The surface the binder covers is a mostly helical face of the exodeoxyribonuclease 7 small subunit from Propionivibrio, along with adjoining loops. It mixes hydrophobic side chains with charges of both signs. The binder is a nanobody, and residues are numbered sequentially along each chain, not by an antibody scheme.

Target sequence: MAKPTSSTPETTPADADIPVADLSFEVALSELERLVRTMEEEQLPLETAIAAYRRGSELLGHCQQLLKEAEHKVQALENGILRDLDAPHGETR

Starting nanobody: QVQLVESGGGLVQVGGSLRLSCVVSGSVSIILFMGWYRQAPGKRREMVADIFLTGLILYAGSVKGRFTISRDNAKKTSYLQMNNVKPEDTGVYYCRLQDDEEYWGQGTQVTVSS

The two are predicted to dock like this:
């Protein structure tokens, strides 16, 4: 009986499609790789190939965004910015 | 151990309908896609339909508009609804699943009779 302690009011049903924006880097990359493999190995109808290409572009953009976020996080660690920028909170207001 | 169990195959008349099911047993991580493939005698195995984690569905041109793939993630089950079947739909239908690894079922025979 593990329940998320998230404060987000919105809960996606367990069986719902997962939006591209919610995918981890590894999952998004894996779906992209599978999609590309399907396009290479199968003779898809034009409309289907366009849909596959559009989704592939979306997945690629998401992966690129996640890499950019990771790069910024690494830069923050190297600069010590990851530590409390708000200074240690020892006071209550 | 992961196993894919297909069911629902059999004999169907031309123009008829048949529903295939594929149940995943065992412990899987995130299912990246589930799909159906088929192989007619003397032909290469071909993709019939794929459904991806994000909801993208791809159909082979030969079945688009006649077949519908769906899934029930809670039951770890994929379905292939085959409508208006034709003699060329005859073959062994294989369920396919990918998480970290790729899995195939043993196949279920579909025979379309006139």

All structures and outcomes here are computed, not measured, with effects on binding judged by how a model scores the interface.

At the start, CDR2 supplies most of the contacts, spanning the target from loop residue Ile18 to Glu31, Leu35, Thr48 and Arg55 on the helices. CDR1 and CDR3 lie near the target's Ser30, Arg34 and Arg37, while the framework forms salt bridges with its Asp17 and Glu47. Every substitution is in the binder, and each trial is compared with the parent sequence, the best design up to that point.

## Trial 1: position 98

Gln98→Thr in CDR3 is inferior to the parent sequence by the score. The glutamine only grazes the target's Arg34, and the shorter threonine makes no consistent contact. A like-charge approach between binder Asp72 and target Asp15 also disappears, which would ordinarily help, so the contacts do not readily explain the decline.

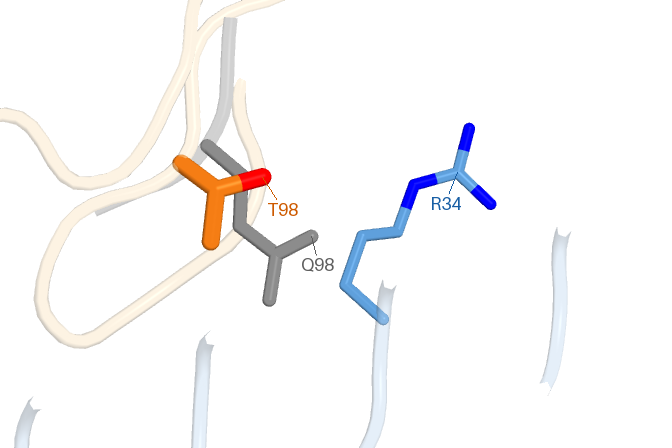
Gln98→Thr beside target Arg34, with the old side chain in gray, the new one in orange and target residues in blue. Here and below, any dashes link polar atoms that lie close in one sampled model; a bond that most other predictions lack is treated as absent in the text.

## Trial 2: positions 33, 52 and 53

Phe33→Tyr, Phe52→Val and Leu53→Val together score as far inferior. In the parent sequence, Phe33 rests on the target's Arg34, Phe52 covers Glu31, Arg34 and Leu35, and Leu53 lies against Ile18. The variant cannot be placed reliably. Shrinking two adjacent CDR2 side chains may strip too much hydrophobic surface from the interface.

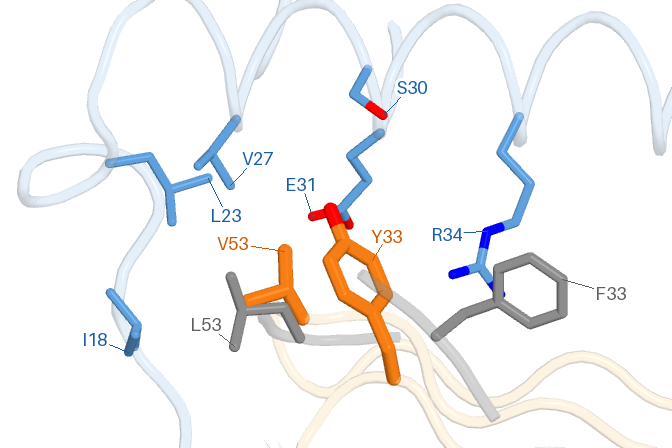
Leu53→Val and Phe33→Tyr, with target Ile18, Leu23, Glu31 and Arg34.

## Trial 3: positions 54 and 55

With Thr54→Asn and Gly55→Trp in CDR2, the design is far inferior by the score. Thr54 suits a mixed site, touching the target's Val20 and Leu23 while hydrogen bonding to Glu31 and Arg55. Binder Gly55 just brushes target Asp17 and Arg55. No dependable pose emerges, but asparagine lacks threonine's methyl group, and tryptophan may crowd the loop.

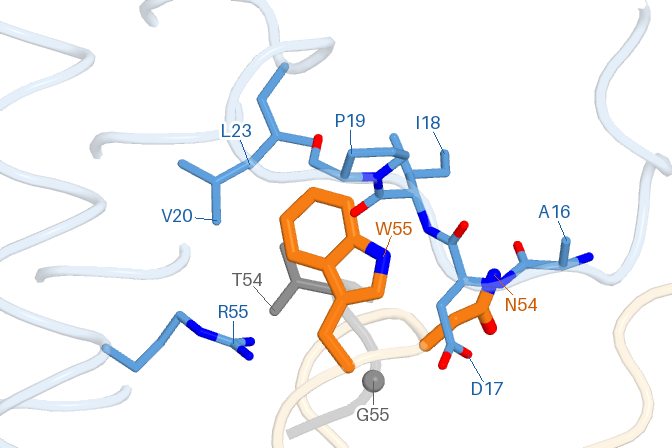
Thr54→Asn and Gly55→Trp laid onto the parent pose, near target Asp17, Val20, Leu23 and Arg55.

## Trial 4: positions 32, 54 and 96

The score rates Leu32→Glu, Thr54→Ser and Arg96→Tyr as inferior. Leu32 of CDR1 originally contacts the target's Ser30, and Arg96 of CDR3 sits near the like-charged Arg34 and Arg37. The new pose is uncertain. Any relief of that repulsion may be outweighed by placing an acid near target Glu31 or losing the Thr54 methyl.

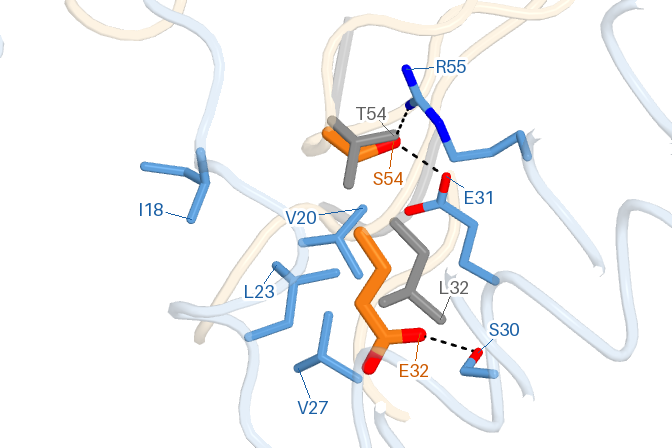
Thr54→Ser and Leu32→Glu, with target Val20, Leu23, Ser30 and Glu31.

## Trial 5: positions 32, 55 and 96

Leu32→Asn, Gly55→His and Arg96→Glu give an inferior design by the score. Glutamate should in principle complement the target's Arg34 and Arg37. However, it comes with a polar residue replacing the leucine on target Ser30 and a ring replacing the glycine near Asp17. Without a trustworthy pose, their effects cannot be told apart.

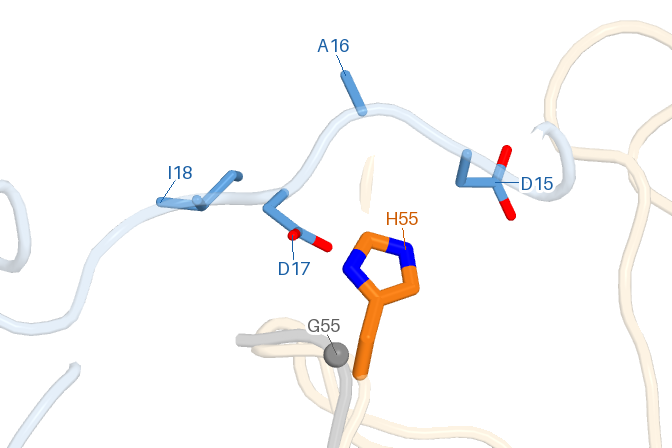
Gly55→His beside target residues Asp15 to Ile18.

## Trial 6: positions 33, 58 and 59

Combining Phe33→Tyr, Leu58→Met and Tyr59→Leu is inferior by the score. In the parent sequence, Phe33 meets the target's Arg34, Leu58 sits against Thr48, and Tyr59 skims Pro45 and Thr48. The variant finds no well-defined placement, so contacts cannot show whether the added hydroxyl, the flexible methionine or the lost ring matters.

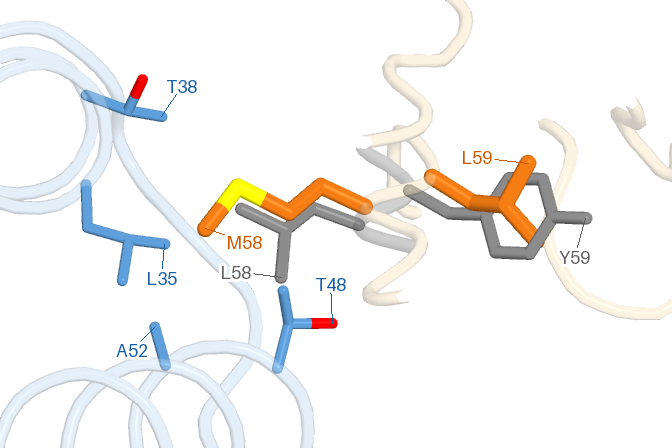
Leu58→Met and Tyr59→Leu, with target Leu35, Thr38, Thr48 and Ala52.

## Trial 7: positions 32 and 33

Leu32→Val and Phe33→Ala in CDR1 are superior by the score. Valine keeps the contact with the target's Ser30 and adds Glu31. Alanine gives up the ring's contact with target Arg34, which binder Arg96 now lies against. Less bulk may let CDR1 settle more comfortably on the helix, though neither substitution is tested alone. Both enter the parent sequence.

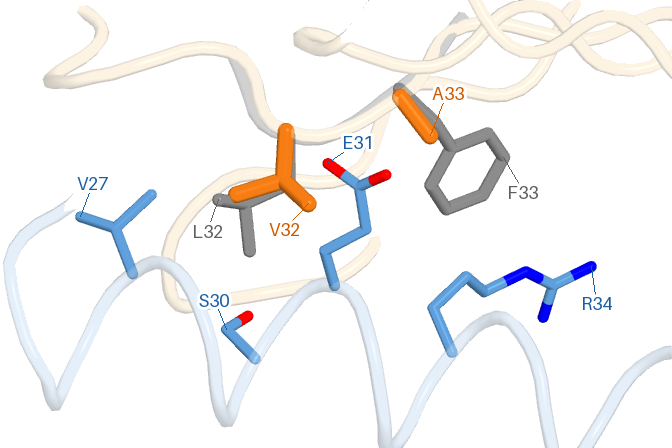
Leu32→Val and Phe33→Ala, with target Val27, Ser30, Glu31 and Arg34.

## Trial 8: positions 52, 54 and 58

Phe52→Asp, Thr54→Asn and Leu58→Met leave the design far inferior by the score, with no credible pose. All three alter CDR2 residues that contact the target's helices. Aspartate is a plausible culprit, since it removes the ring covering target Leu35 and brings negative charge toward Glu31, but the other two substitutions may contribute.

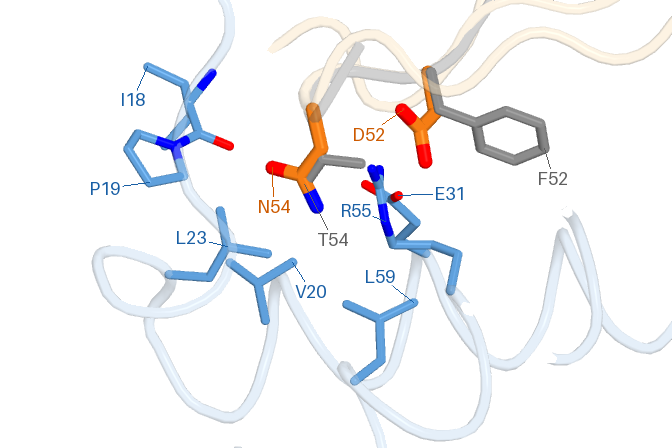
Thr54→Asn and Phe52→Asp superimposed on the parent pose, with target Val20, Leu23, Glu31 and Arg55.

## Trial 9: positions 55, 56 and 96

By the score, Gly55→Ala, Leu56→Tyr and Arg96→His are far inferior. Alanine contacts the target's Asp17, tyrosine trades leucine's contact with Leu35 for a hydrogen bond to the Ala51 backbone, and histidine hydrogen bonds to Arg34.

Meanwhile, three binder residues lose interactions: Leu53 its backbone bond to Ile18, Thr54 its contact with Val20, and Arg71 its salt bridge with Asp17. The added bulk seems to loosen CDR2 from the target's loop.

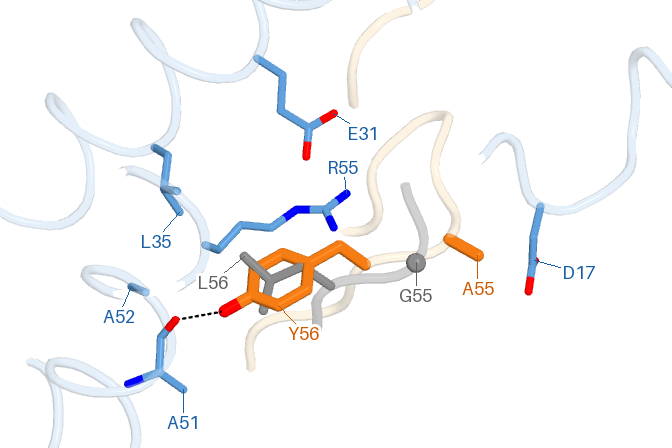
Leu56→Tyr and Gly55→Ala, with target Asp17, Leu35, Ala51 and Arg55.

## Trial 10: positions 30, 53 and 55

Ile30→Leu, Leu53→Ile and Gly55→Arg score as inferior to the parent sequence. Leu30 of CDR1 makes fuller contact with the target's Val27, and Ile53 still touches Ile18 but lacks the backbone hydrogen bond. The new arginine pairs with target Asp17 while binder Arg71 lets go of it, so the salt bridge appears to be merely exchanged.

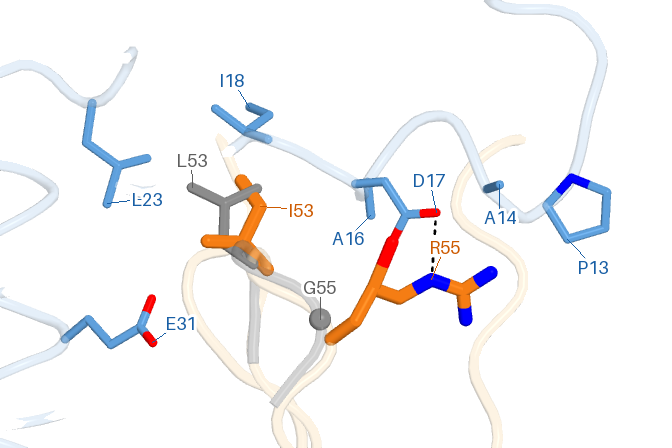
Leu53→Ile and Gly55→Arg, with target Asp17, Ile18, Leu23 and Glu31.

## Trial 11: positions 54 and 96

Thr54→Pro with Arg96→Asn is about level by the score, and the parent sequence stays. Proline retains none of threonine's hydrogen bonds and contacts only the target's Arg55, while asparagine replaces a like-charge approach with a hydrogen bond to Arg34. The pose shifts, bringing binder Ile30 onto target Ile18 and Leu23. Gains and losses may cancel, so this does not show that Thr54 is freely replaceable.

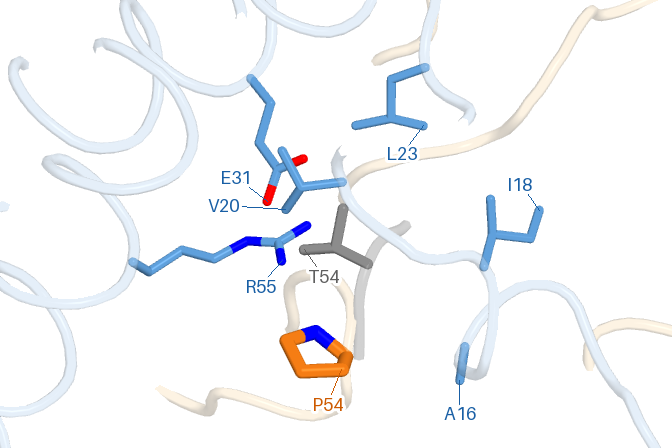
Thr54→Pro, with target Val20, Leu23, Glu31 and Arg55.

## Trial 12: positions 54 and 55

The pair Thr54→Tyr and Gly55→Asn is far inferior by the score. Tyr54 leaves threonine's site for the target's Asp17 and a backbone bond with Ala16, which Asn55 lightly touches. Binder Leu53 moves from target Ile18 to Asp15, and the Arg71 salt bridge breaks. CDR2 seems to slip along the target's loop, perhaps because the larger residues do not fit the original site.

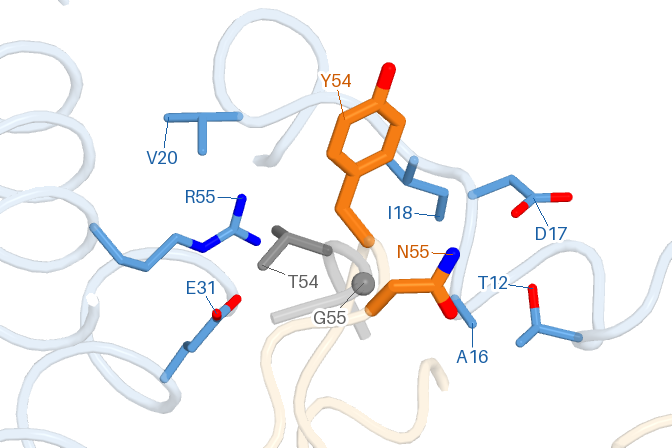
Thr54→Tyr and Gly55→Asn, with target Ala16, Asp17, Ile18 and Val20.

## Trial 13: position 96

Arg96→Ser alone is superior by the score. Serine hydrogen bonds to the target's Arg34 and removes a positive charge from beside Arg34 and Arg37. Target Arg34 also gains a contact with binder Ala33 and a salt bridge with Glu102, though it loses a hydrogen bond from Tyr37. In this setting, a small neutral residue probably eases repulsion and crowding. Ser96 joins the parent sequence.

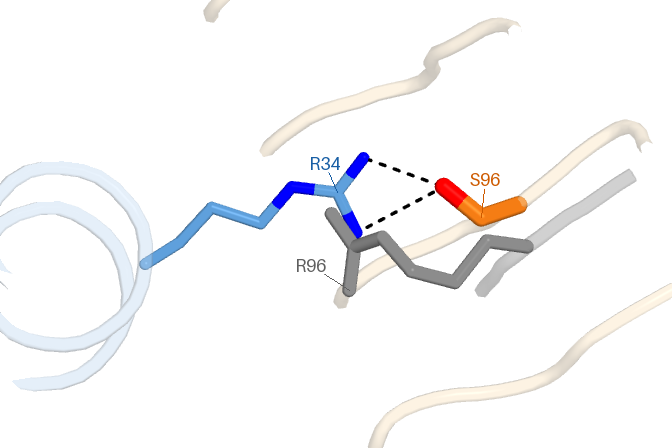
Arg96→Ser beside target Arg34.

## Trial 14: positions 32, 98 and 102

Val32→Tyr, Gln98→Glu and Glu102→Asp make the design far inferior by the score. Tyrosine reaches the target's Glu26 and Val27 but leaves Glu31. Glu98 forms a salt bridge with target Arg34 yet approaches the like-charged Glu33, and the shorter Asp102 keeps only the Arg37 bridge.

The pose shifts, separating binder Phe52 from target Leu35 and breaking the Leu53 backbone bond to Ile18. New backbone bonds from Thr54 apparently do not compensate.

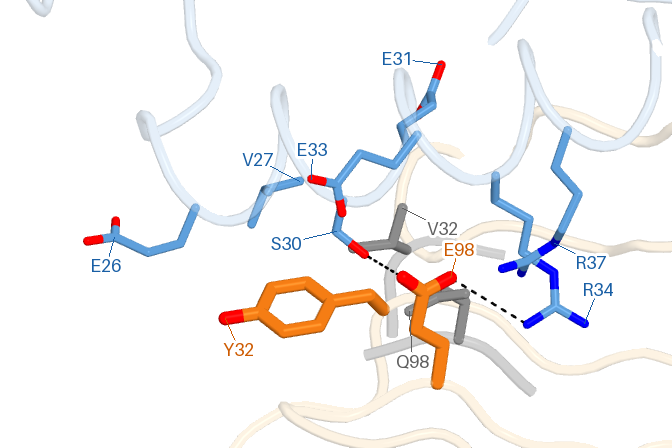
Val32→Tyr and Gln98→Glu, with target Glu26, Val27, Ser30, Glu33 and Arg34.

## Trial 15: position 55

On its own, Gly55→Tyr is inferior by the score. Tyrosine lies against the target's Asp17, which glycine hardly reaches, and binder Asn73 gains a contact with Asp15. Added contacts do not explain a decline. One possibility is that the CDR2 turn needs a backbone shape that glycine adopts most easily, which would fit the other replacements tried here.

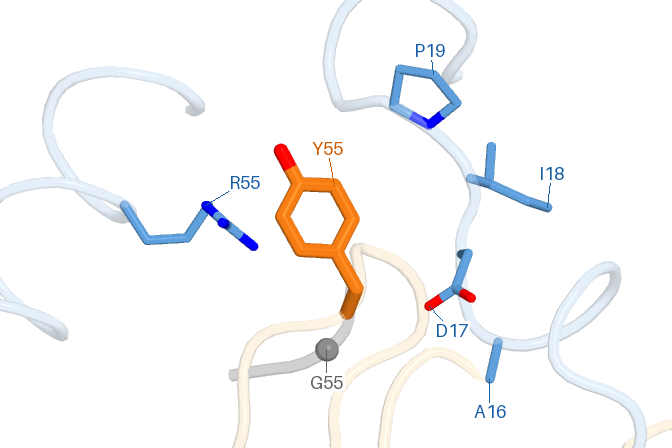
Gly55→Tyr, with target Ala16, Asp17, Ile18 and Arg55.

## Trial 16: positions 55 and 58

The score puts Gly55→Ser with Leu58→Ala far inferior to the parent sequence. Serine only brushes the target's Ala16. Alanine loses leucine's contacts with target Thr48 and Ala52, keeping just a faint touch on Thr38 and Leu44. The binder shifts, and its Ile30 and Val32 leave target Val27 and Ser30. Leu58 may help hold the pose, although the loss of glycine could also be responsible.

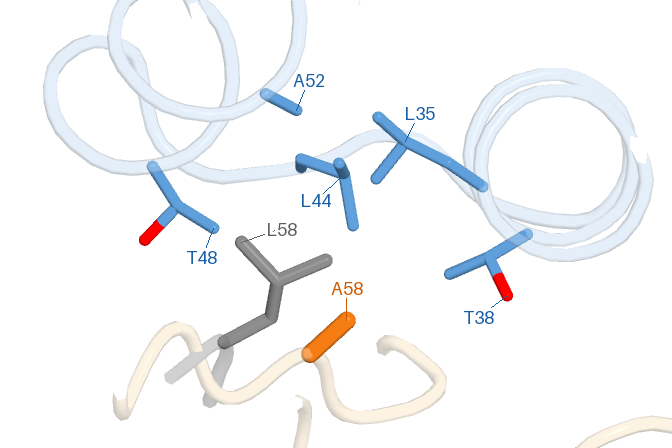
Leu58→Ala, with target Thr38, Leu44, Thr48 and Ala52.

## Trial 17: positions 30, 96 and 98

Ile30→Val, Ser96→Arg and Gln98→Thr are superior by the score, and all three pass into the parent sequence. Valine keeps the contact with the target's Val27. Threonine trades glutamine's hydrogen bond to Arg37 for one to Arg34. The restored arginine lies against Arg34 despite the like charge, and binder Glu102 loses its bridge to that residue. Elsewhere, binder Thr54 gains a backbone bond to target Glu31, and Lys64 pairs with Glu47.

Thr98 is unfavorable in trial 1 and Ser96 favorable in trial 13, so these preferences appear to depend on their neighbors. Here, the trimmed CDR1 may let threonine reach Arg34.

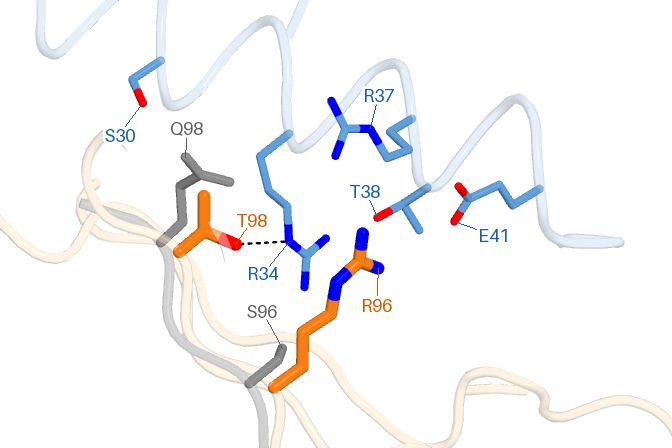
Gln98→Thr and Ser96→Arg, with target Ser30, Arg34, Arg37 and Thr38.

## Trial 18: position 56

The single substitution Leu56→Phe is far inferior by the score. The ring keeps leucine's contacts with the target's Leu35, Ala51 and Arg55 and adds Ala52. However, binder Thr54 loses its backbone hydrogen bonds to target Glu31 and Arg55, along with its packing against Arg55. As with tyrosine in trial 9, an aromatic residue here seems to unseat its CDR2 neighbors.

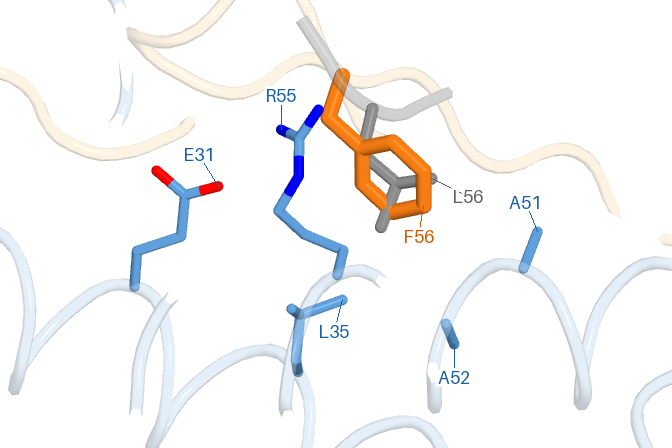
Leu56→Phe, with target Glu31, Leu35, Ala51, Ala52 and Arg55.

## Trial 19: positions 32, 53 and 98

Val32→Ile, Leu53→Val and Thr98→Gln are inferior by the score. Isoleucine adds a contact with the target's Val27, and Val53 keeps both interactions with Ile18, but glutamine loses threonine's hydrogen bond and scarcely reaches Arg34. Binder Ala33 also leaves Arg34, while Asp50 and Thr54 lose hydrogen bonds to target Thr38 and Arg55. A looser hold around Arg34 may account for part of the decline.

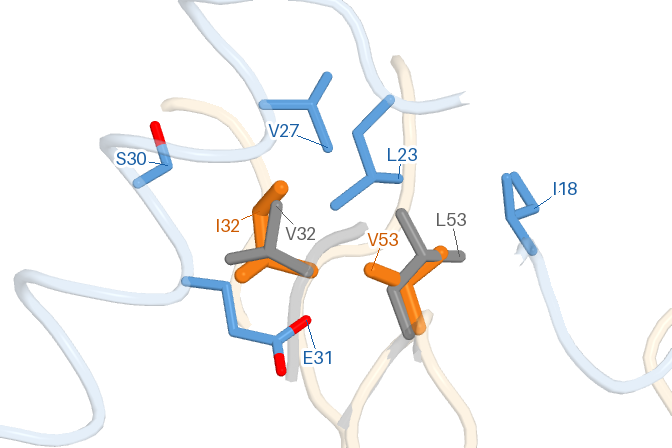
Leu53→Val and Val32→Ile, with target Ile18, Val27, Ser30 and Glu31.

## The resulting design and the target's preferences

The best design comes from trial 17. It carries Ile30→Val, Leu32→Val, Phe33→Ala and Gln98→Thr, with position 96 back at arginine. It is far superior to the start by the score, and its interface is predicted with confidence.

Final nanobody: QVQLVESGGGLVQVGGSLRLSCVVSGSVSVIVAMGWYRQAPGKRREMVADIFLTGLILYAGSVKGRFTISRDNAKKTSYLQMNNVKPEDTGVYYCRLTDDEEYWGQGTQVTVSS

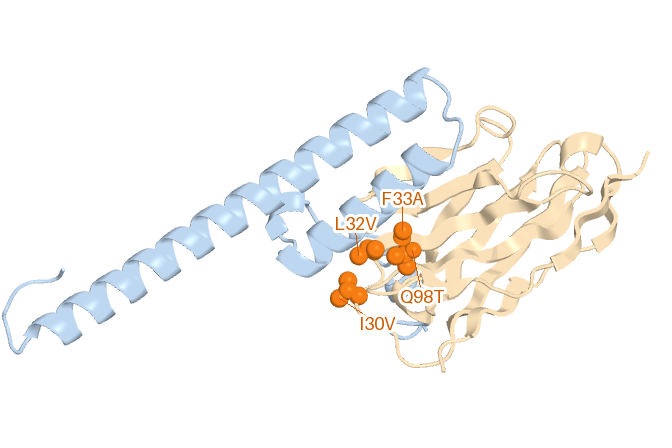
The final complex, with the target in pale blue, the binder in pale orange and side chains that differ from the start as orange spheres.

The predictions favor keeping CDR2 as the core of the interface. Phe52 supplies a ring over the target's Glu31, Arg34 and Leu35, and Leu53 joins hydrophobic contact with a backbone bond to Ile18. Thr54 offers both a nonpolar surface for target Val20 and Leu23 and hydrogen bonds for Glu31 and Arg55. Binder position 55 is best left as glycine, with leucines at 56 and 58 to meet target Leu35, Ala51 and Thr48. Evidence is most direct at 55 and 56, where single substitutions are tested.

Around this core, the predictions favor small nonpolar CDR1 residues, Val30, Val32 and Ala33, against the target's helix from Val27 to Arg34. Target Arg34 is then met by a salt bridge from binder Asp50 and a hydrogen bond from Thr98. Position 96 can be serine or arginine, depending on context. At the edges, binder Arg71, Lys64 and Glu102 complement target Asp17, Glu47 and Arg37.

The predictions argue against aromatic residues at binder position 56, any of the side chains tried at 55, and combinations that strip hydrophobic surface from 52 or 58. An extra contact or salt bridge is not expected to improve binding if it pulls CDR2 away from the target's Ile18, Glu31 and Arg55.